Interviewer: The starting design is a nanobody against an S100-type calcium-binding protein from salmonid fish.

Its sequence is: QVQLVESGGGLVQPGGSLRLSCAASGFTVKDFFMTWVRQAPGKGPEWIADILLHFTFERDDSTKGRFTISRDNAKNTLYLQMTSLKPEDTALYYCTAEDLLPDTSHPLESYRGPGTQVTVSS

The target's is: MNHSDLENAINTLVTEFHAAAANNGPTLQAQEFRGLLSSQLPNLVTTGASEQGLGEVMRQMGVMDGEGITFNHFWRLIQSLATTQHGLRCSEEVSKCSCVLL

This is the structural model for those sequences.
């Protein structure tokens, strides 16, 4: 089966998300998610050293307290990063996007 | 109203085969990220296989080559074809559906079915 570059890119997102789950589970724990971000997105997302920073990223993705991170939470983060990289200019929205990246 | 209902589980001897179904209503399976997950007693859930768009992937090394995920869009149904079943495949098998739509006007949704029990023993 031939897959386009875009189809392969989407599969890579799924594959890397799954690879971050230590027990091959369907969701990531906060620590596994931090590992995924630090290893795969170190130049686009930073949570800082504190649990507060990671918690803020997770809240912005729509992750509820005590929930594991699902693939669609991760997809929402990718969506946000793509919007920032596309160079959308909106003075108030830029500060909101900067919070996600920082 | 979103609903996922699994079926096709049961008692089967080692070496046997089963085909699990996950019938969906309230959404279109081809538009969602669909997975099969299993959970054995006393163990955590294991991600077995998934389908996104028309890609299918087996995620669990212990079932690779034996389990195949597929989808019938006309019936809005996800399948798991299991072959060469082993006692260690005994588990509750359930499907999940995750909404990937970019519309930020509503919260992200994730659903799972109640599951169907597969028991492999002589």
């Amino acid at each position: 089966m031939n897959h386009s570059d875009l189809e392969n890119a989407i599969n890579t997102l799924v594959t890397e998300f799954h690879a971050a789950a230590a027990n091959n589970g369907p969701t990531l724990q906060a620590q596994e998610f931090r590992g995924l971000l630090s290893s795969q997105l170190p130049n686009l997302v930073t949570t800082g050293a504190s649990e507060q920073g990671l918690g803020e990223v997770m809240r912005q993705m729509g992750v509820m307290d005590g929930e594991g991170i699902t693939f669609n939470h991760f997809w929402r983060l990718i969506q946000s990063l793509a919007t920032t990289q596309h160079g959308l200019r909106c003075s108030e929205e830029v500060s909101k996007c900067s919070c996600v990246l920082l | 109203q979103v609903q996922l209902v699994e079926s096709g589980g049961g008692l089967v001897q080692p070496g046997g085969s089963l085909r699990l179904s996950c019938a969906a209503s309230g959404f279109t399976v081809k538009d969602f990220f669909m997975t099969w997950v299993r959970q054995a007693p006393g163990k955590g859930p294991e991600w077995i296989a998934d389908i996104l768009l028309h890609f299918t992937f087996e995620r669990d090394d212990s079932t690779k080559g034996r389990f195949t995920i597929s989808r019938d869009n006309a019936k809005n149904t996800l399948y798991l074809q299991m072959t060469s079943l082993k006692p260690e495949d005994t588990a509750l098998y359930y499907c999940t559906a995750e909404d990937l739509l970019p519309d930020t006007s509503h919260p992200l949704e994730s659903y799972r079915g109640p599951g169907t029990q597969v028991t492999v023993s002589s």

How does the nanobody sit?

Designer: Every structure and binding outcome here is computed, with no measurements behind it. Numbering runs sequentially along each chain, not by an antibody scheme.

The binder's CDR2 lies along the target helix bearing Glu7, Ile10, Asn11 and Val14, while CDR3 covers target Asn72, His73, Trp75 and Arg76. In CDR1, Phe33 bridges target Val14 and Phe71. Framework residues Val37, Pro45 and Trp47 gather around target Pro26.

Interviewer: What happens with His106 to Leu and Ser110 to Tyr, both in the binder's CDR3?

Designer: Predicted affinity increases greatly, making this variant the incumbent, the design that further edits build on. Both old residues only grazed the target. Now Leu106 forms a backbone hydrogen bond with target Arg76, and Tyr110 rests against target Thr70. Elsewhere, binder Asp50 gains a hydrogen bond to target His18, while bonds from binder Arg59 and Glu109 disappear. The interface seems to resettle, and neither edit can take sole credit.

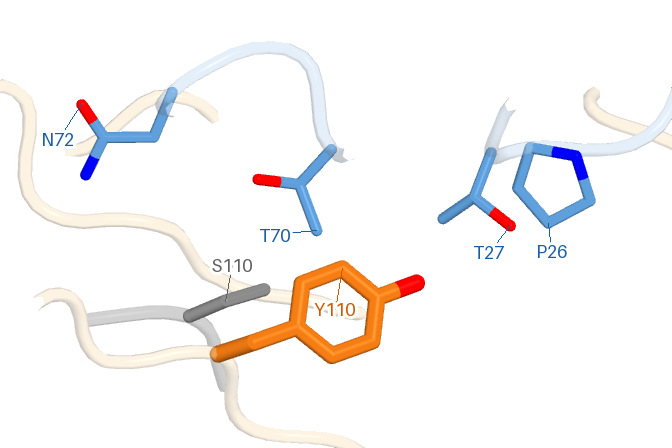
Ser110 to Tyr, with the old side chain gray, the new one orange, and target Pro26, Thr27, Thr70 and Asn72 blue. Throughout, dashed lines are the polar contacts of just the one model drawn; the discussion ignores those that don't recur across predictions.

Interviewer: And Leu108 to Pro with Tyr110 to Ser?

Designer: That variant is predicted to bind far more weakly. In the incumbent, Leu108 nestles against target Asn72, His73 and Arg76, and Tyr110 against target Thr70. The variant has no reliable placement, so its contacts are unknown. Proline may shrink the packing surface and distort CDR3.

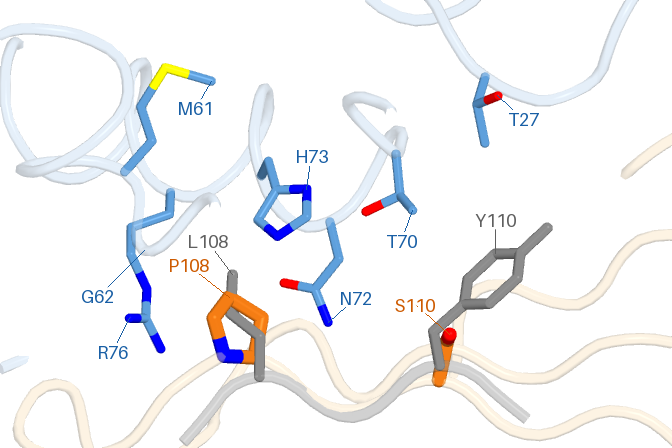
Leu108 to Pro and Tyr110 to Ser, near target Thr70, Asn72, His73 and Arg76.

Interviewer: What about Phe57 to His, in CDR2?

Designer: Predicted affinity is essentially unchanged, so Phe57 stays. Phenylalanine lies against target Asn11 and Val14. Histidine keeps the Val14 contact, adds Thr15 and hydrogen-bonds to Asn11. This partly polar patch seems to accept either ring.

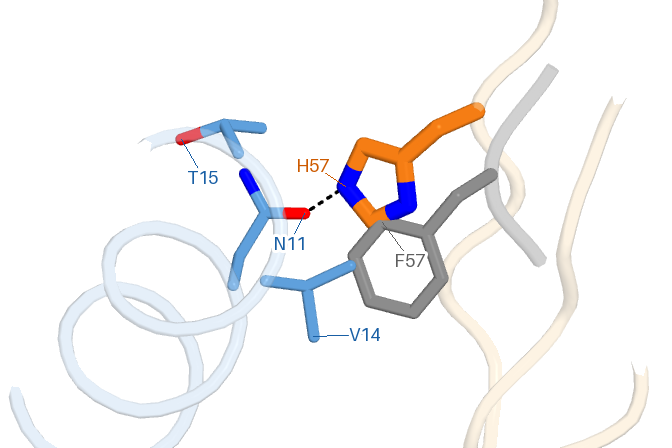
Phe57 to His, beside target Asn11, Val14 and Thr15.

Interviewer: How does Asp50 to Glu fare alongside Glu98 to Arg?

Designer: The pair underperforms badly in silico. Asp50 in CDR2 hydrogen-bonds to target His18, and Glu98 in CDR3 to target Thr70 and the Asn72 backbone. No dependable pose shows what replaces these bonds, but lengthening one side chain or reversing the other's charge could upset them.

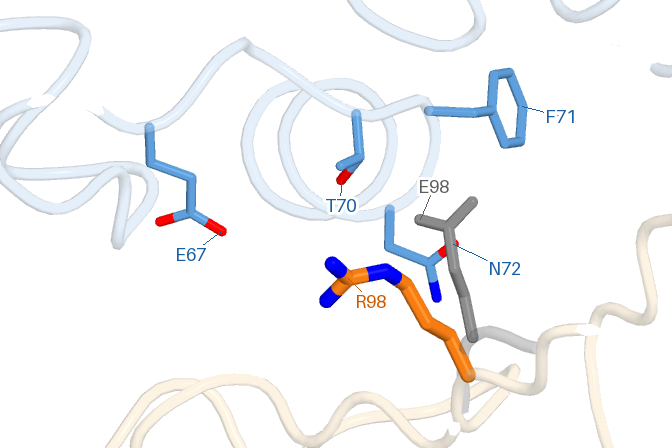
Glu98 to Arg, with target Glu67, Thr70, Phe71 and Asn72.

Interviewer: What comes of Phe55 to Lys with Leu106 to Val?

Designer: This is expected to be a much weaker binder, and its position is uncertain. Phe55 in CDR2 covers target Glu7 and Ile10. Lysine might pair with the glutamate but would suit the nonpolar isoleucine poorly. Valine, which branches close to the backbone, could also disturb Leu106's bond to target Arg76.

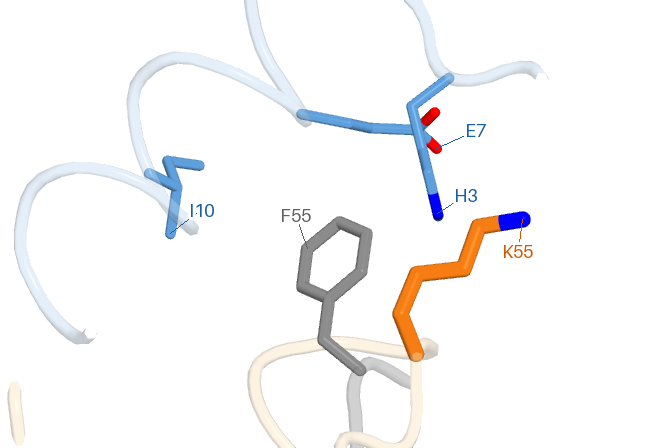
Phe55 to Lys, near target His3, Glu7 and Ile10.

Interviewer: And Leu106 to His with Leu108 to Asp?

Designer: Predicted affinity decreases sharply, and no clear arrangement emerges. Both leucines engage target Arg76. Aspartate might seem a natural partner for arginine, but partly burying a charge is costly, and leucine's packing surface is gone. The two edits' effects cannot be separated.

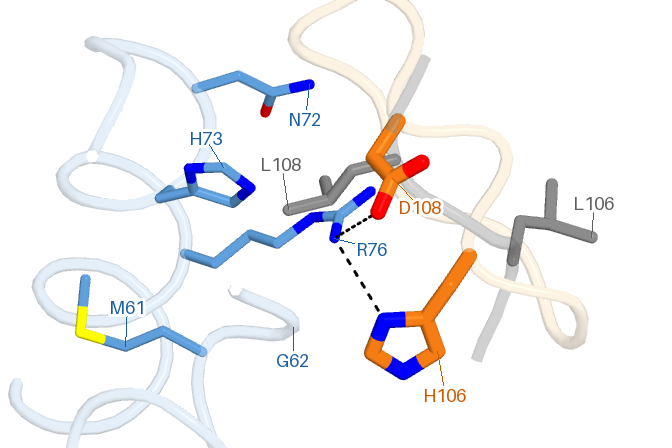
Leu106 to His and Leu108 to Asp, by target Asn72, His73 and Arg76.

Interviewer: What does Leu101 to Phe do in CDR3?

Designer: It is predicted to bind much more weakly. Leu101 only brushes target Gln79, and the variant cannot be placed reliably, so the contacts don't explain the loss.

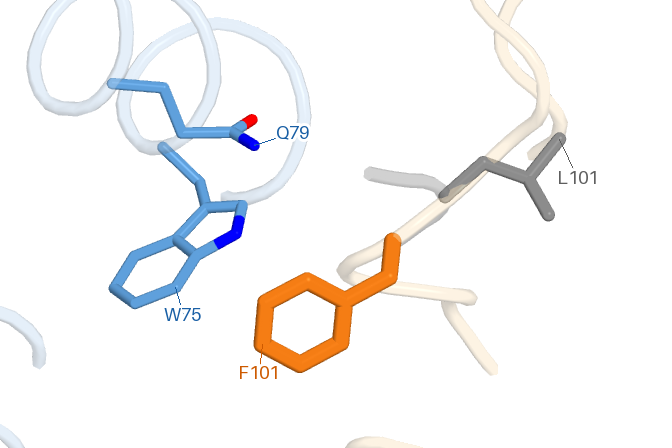
Leu101 to Phe, beside target Trp75 and Gln79.

Interviewer: How about Leu108 to Ser alone?

Designer: Predicted affinity decreases steeply, and this time position 108 is isolated. There is no trustworthy pose, but small, polar serine probably cannot fill leucine's place against target Asn72, His73 and Arg76.

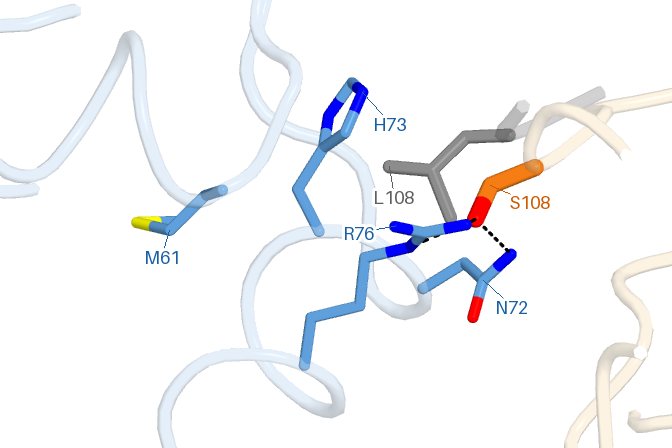
Leu108 to Ser, with target Met61, Asn72, His73 and Arg76.

Interviewer: And Phe33 to Met, in CDR1?

Designer: It is expected to be a far weaker binder. Phe33 sets a flat, rigid ring against target Val14 and Phe71. Methionine's contacts are unresolved, but since it is also nonpolar, shape seems to matter here.

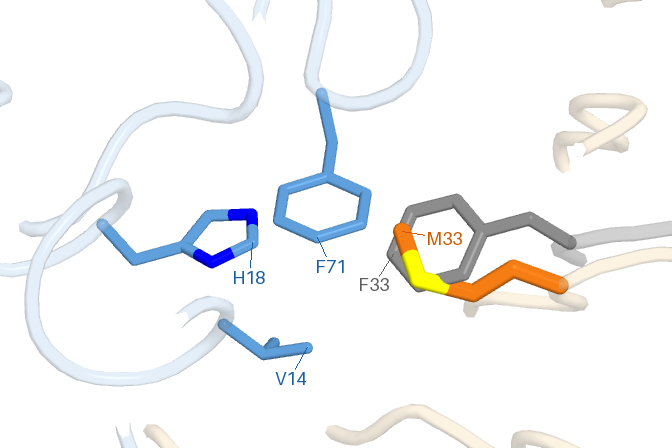
Phe33 to Met, near target Val14, His18 and Phe71.

Interviewer: What about Phe57 to Met with Tyr110 to Val?

Designer: That combination underperforms heavily in silico, with no settled binding mode. It removes one ring from target Asn11 and Val14 and another from target Thr70. Either edit, or both, could be responsible.

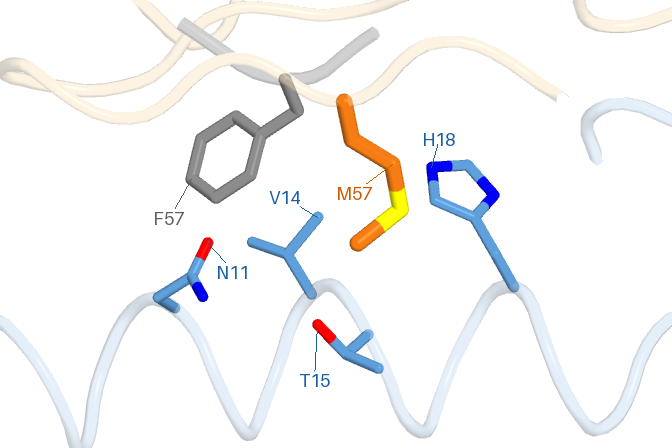
Phe57 to Met, beside target Asn11, Val14, Thr15 and His18.

Interviewer: How does Leu108 to Gln compare with the incumbent?

Designer: It is predicted to bind far more weakly, and its pose is uncertain. Glutamine is much nearer leucine's size than serine is, so bulk alone seems insufficient. The surface formed by target Asn72, His73 and Arg76 apparently prefers leucine's branched hydrocarbon, despite those residues' polar ends.

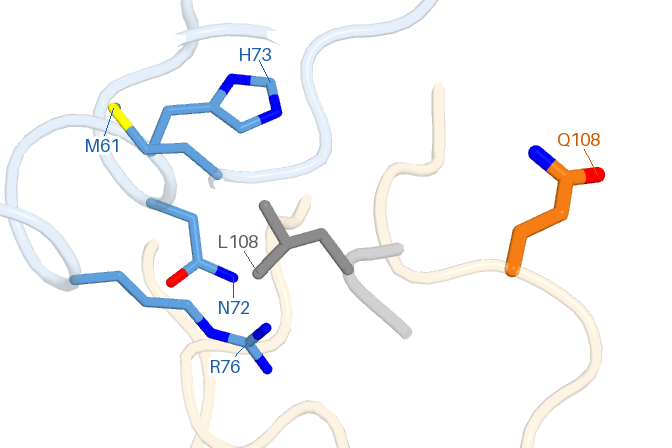
Leu108 to Gln, laid onto the incumbent's pose, with target Met61, Asn72, His73 and Arg76.

Interviewer: And Leu52 to His with Phe55 to Ile, both in CDR2?

Designer: Predicted affinity decreases greatly, leaving no dependable contacts to inspect. Leu52 skims target Ile10 and Val14, and Phe55 covers target Glu7 and Ile10. Histidine may be too polar for its surroundings, or isoleucine's shape may fit poorly.

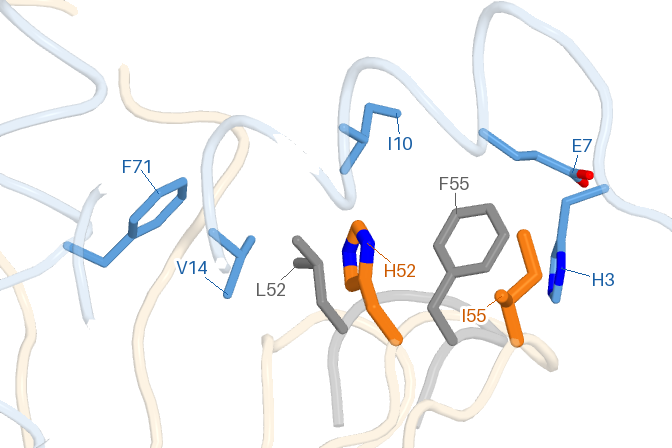
Leu52 to His and Phe55 to Ile, near target Glu7, Ile10, Val14 and Phe71.

Interviewer: What does Leu53 to Phe do in the same loop?

Designer: It is predicted to bind more tightly and becomes the incumbent. Leu53 has no consistent contact with the target, whereas phenylalanine reaches target Ile10. The larger side chain probably buries more nonpolar surface.

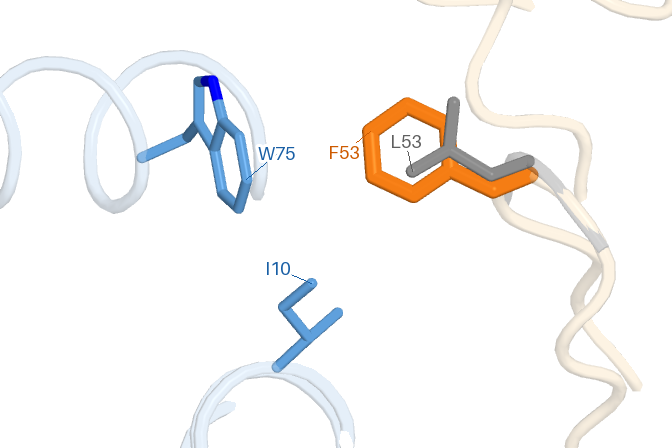
Leu53 to Phe, with target Ile10 and Trp75.

Interviewer: How about Phe33 to Trp?

Designer: This is expected to be a much weaker binder. Its placement is unclear, but the double ring may crowd target Val14 and Phe71. Together with the methionine variant, that suggests a space closely matched to phenylalanine.

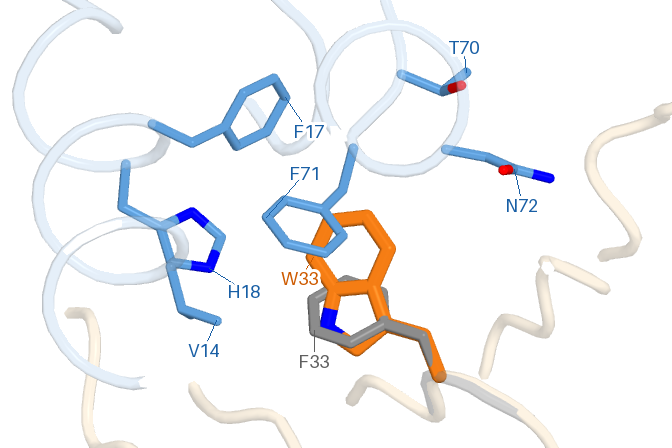
Phe33 to Trp, laid onto the incumbent's pose, among target Val14, Phe17, His18 and Phe71.

Interviewer: And Phe55 to Leu with Tyr110 to Ser?

Designer: The pair outperforms the incumbent in silico, and both edits are kept. Phe55 by now touches target His3, Glu7, Ile10 and Asn11, of which leucine retains His3 and Ile10. Binder His54 gains a hydrogen bond to target Glu7, and binder Leu52 meets target Phe71, so the smaller residue may let CDR2 settle.

Ser110 gives up tyrosine's contacts with target Thr27 and Thr70, and binder Glu98 loses its bond to that same Thr70. Tyrosine therefore looks dispensable in this setting, though neither edit is isolated.

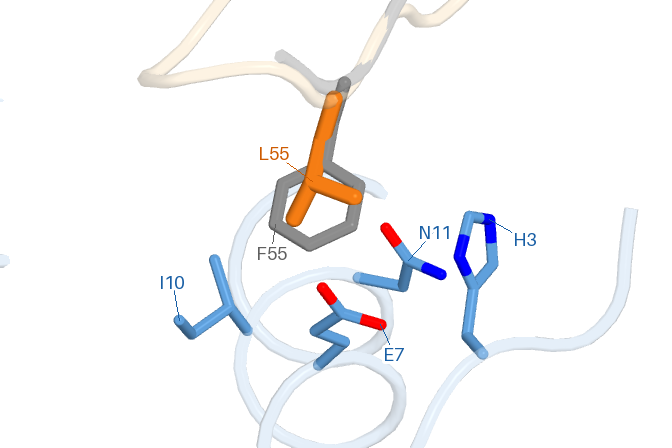
Phe55 to Leu, beside target His3, Glu7, Ile10 and Asn11.

Interviewer: What comes of Phe33 to Trp with Asp50 to Thr?

Designer: Predicted affinity decreases sharply, with no reliable pose. Tryptophan may again crowd target Val14 and Phe71, and threonine may lose aspartate's bond to target His18. Since tryptophan alone already underperforms badly in silico, threonine's share is unknown.

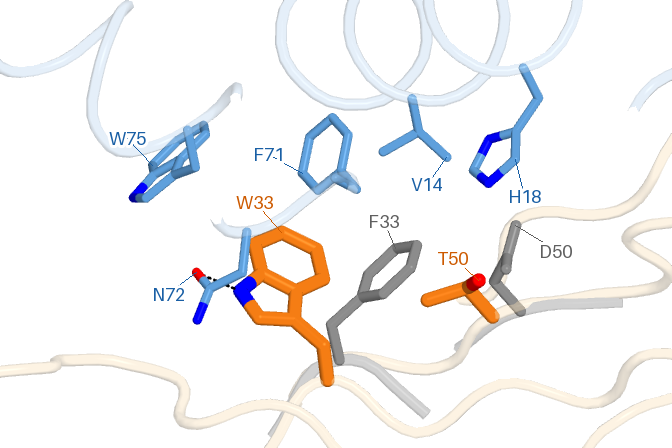
Phe33 to Trp and Asp50 to Thr, near target Val14, His18 and Phe71.

Interviewer: Which design ranks highest overall?

Designer: The one carrying Leu53 to Phe, Phe55 to Leu and His106 to Leu, with position 110 back at serine. It is predicted to bind far more tightly than the start, through a confidently modelled interface.

Its sequence is: QVQLVESGGGLVQPGGSLRLSCAASGFTVKDFFMTWVRQAPGKGPEWIADILFHLTFERDDSTKGRFTISRDNAKNTLYLQMTSLKPEDTALYYCTAEDLLPDTSLPLESYRGPGTQVTVSS

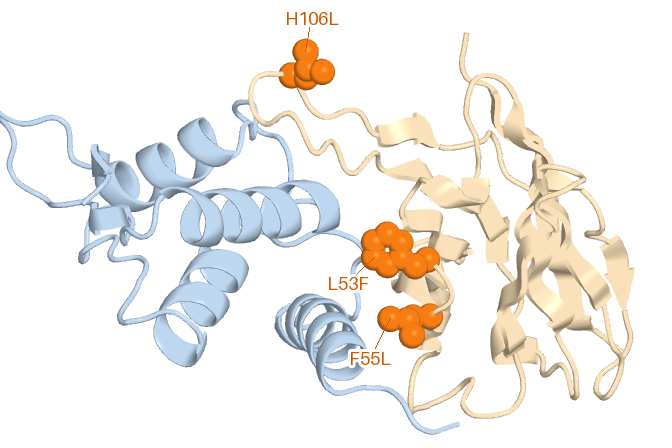
The whole final complex, with the target pale blue, the binder pale orange, and side chains that differ from the start as orange spheres.

Interviewer: So what does this target want from a binder?

Designer: The predictions favor nonpolar side chains of particular shapes. Single edits support Phe33 against target Val14 and Phe71, Phe53 against target Ile10 and Trp75, and Leu108 against target Asn72, His73 and Arg76. Leucines at binder positions 55 and 106 are favored too, though only through paired edits.

Around these, the best model has hydrogen bonds from binder Asp50 to target His18, binder His54 to target Glu7, binder Glu98 to the target backbone at Phe71 and Asn72, and the CDR3 backbone to target Asn72, Arg76 and Gln79. The framework still cups target Pro26. Binder position 57 accepts phenylalanine or histidine, and 110 can be small.

The predictions argue against polar residues at binder position 108, methionine or tryptophan at 33, phenylalanine at 101, and combining Glu50 with Arg98.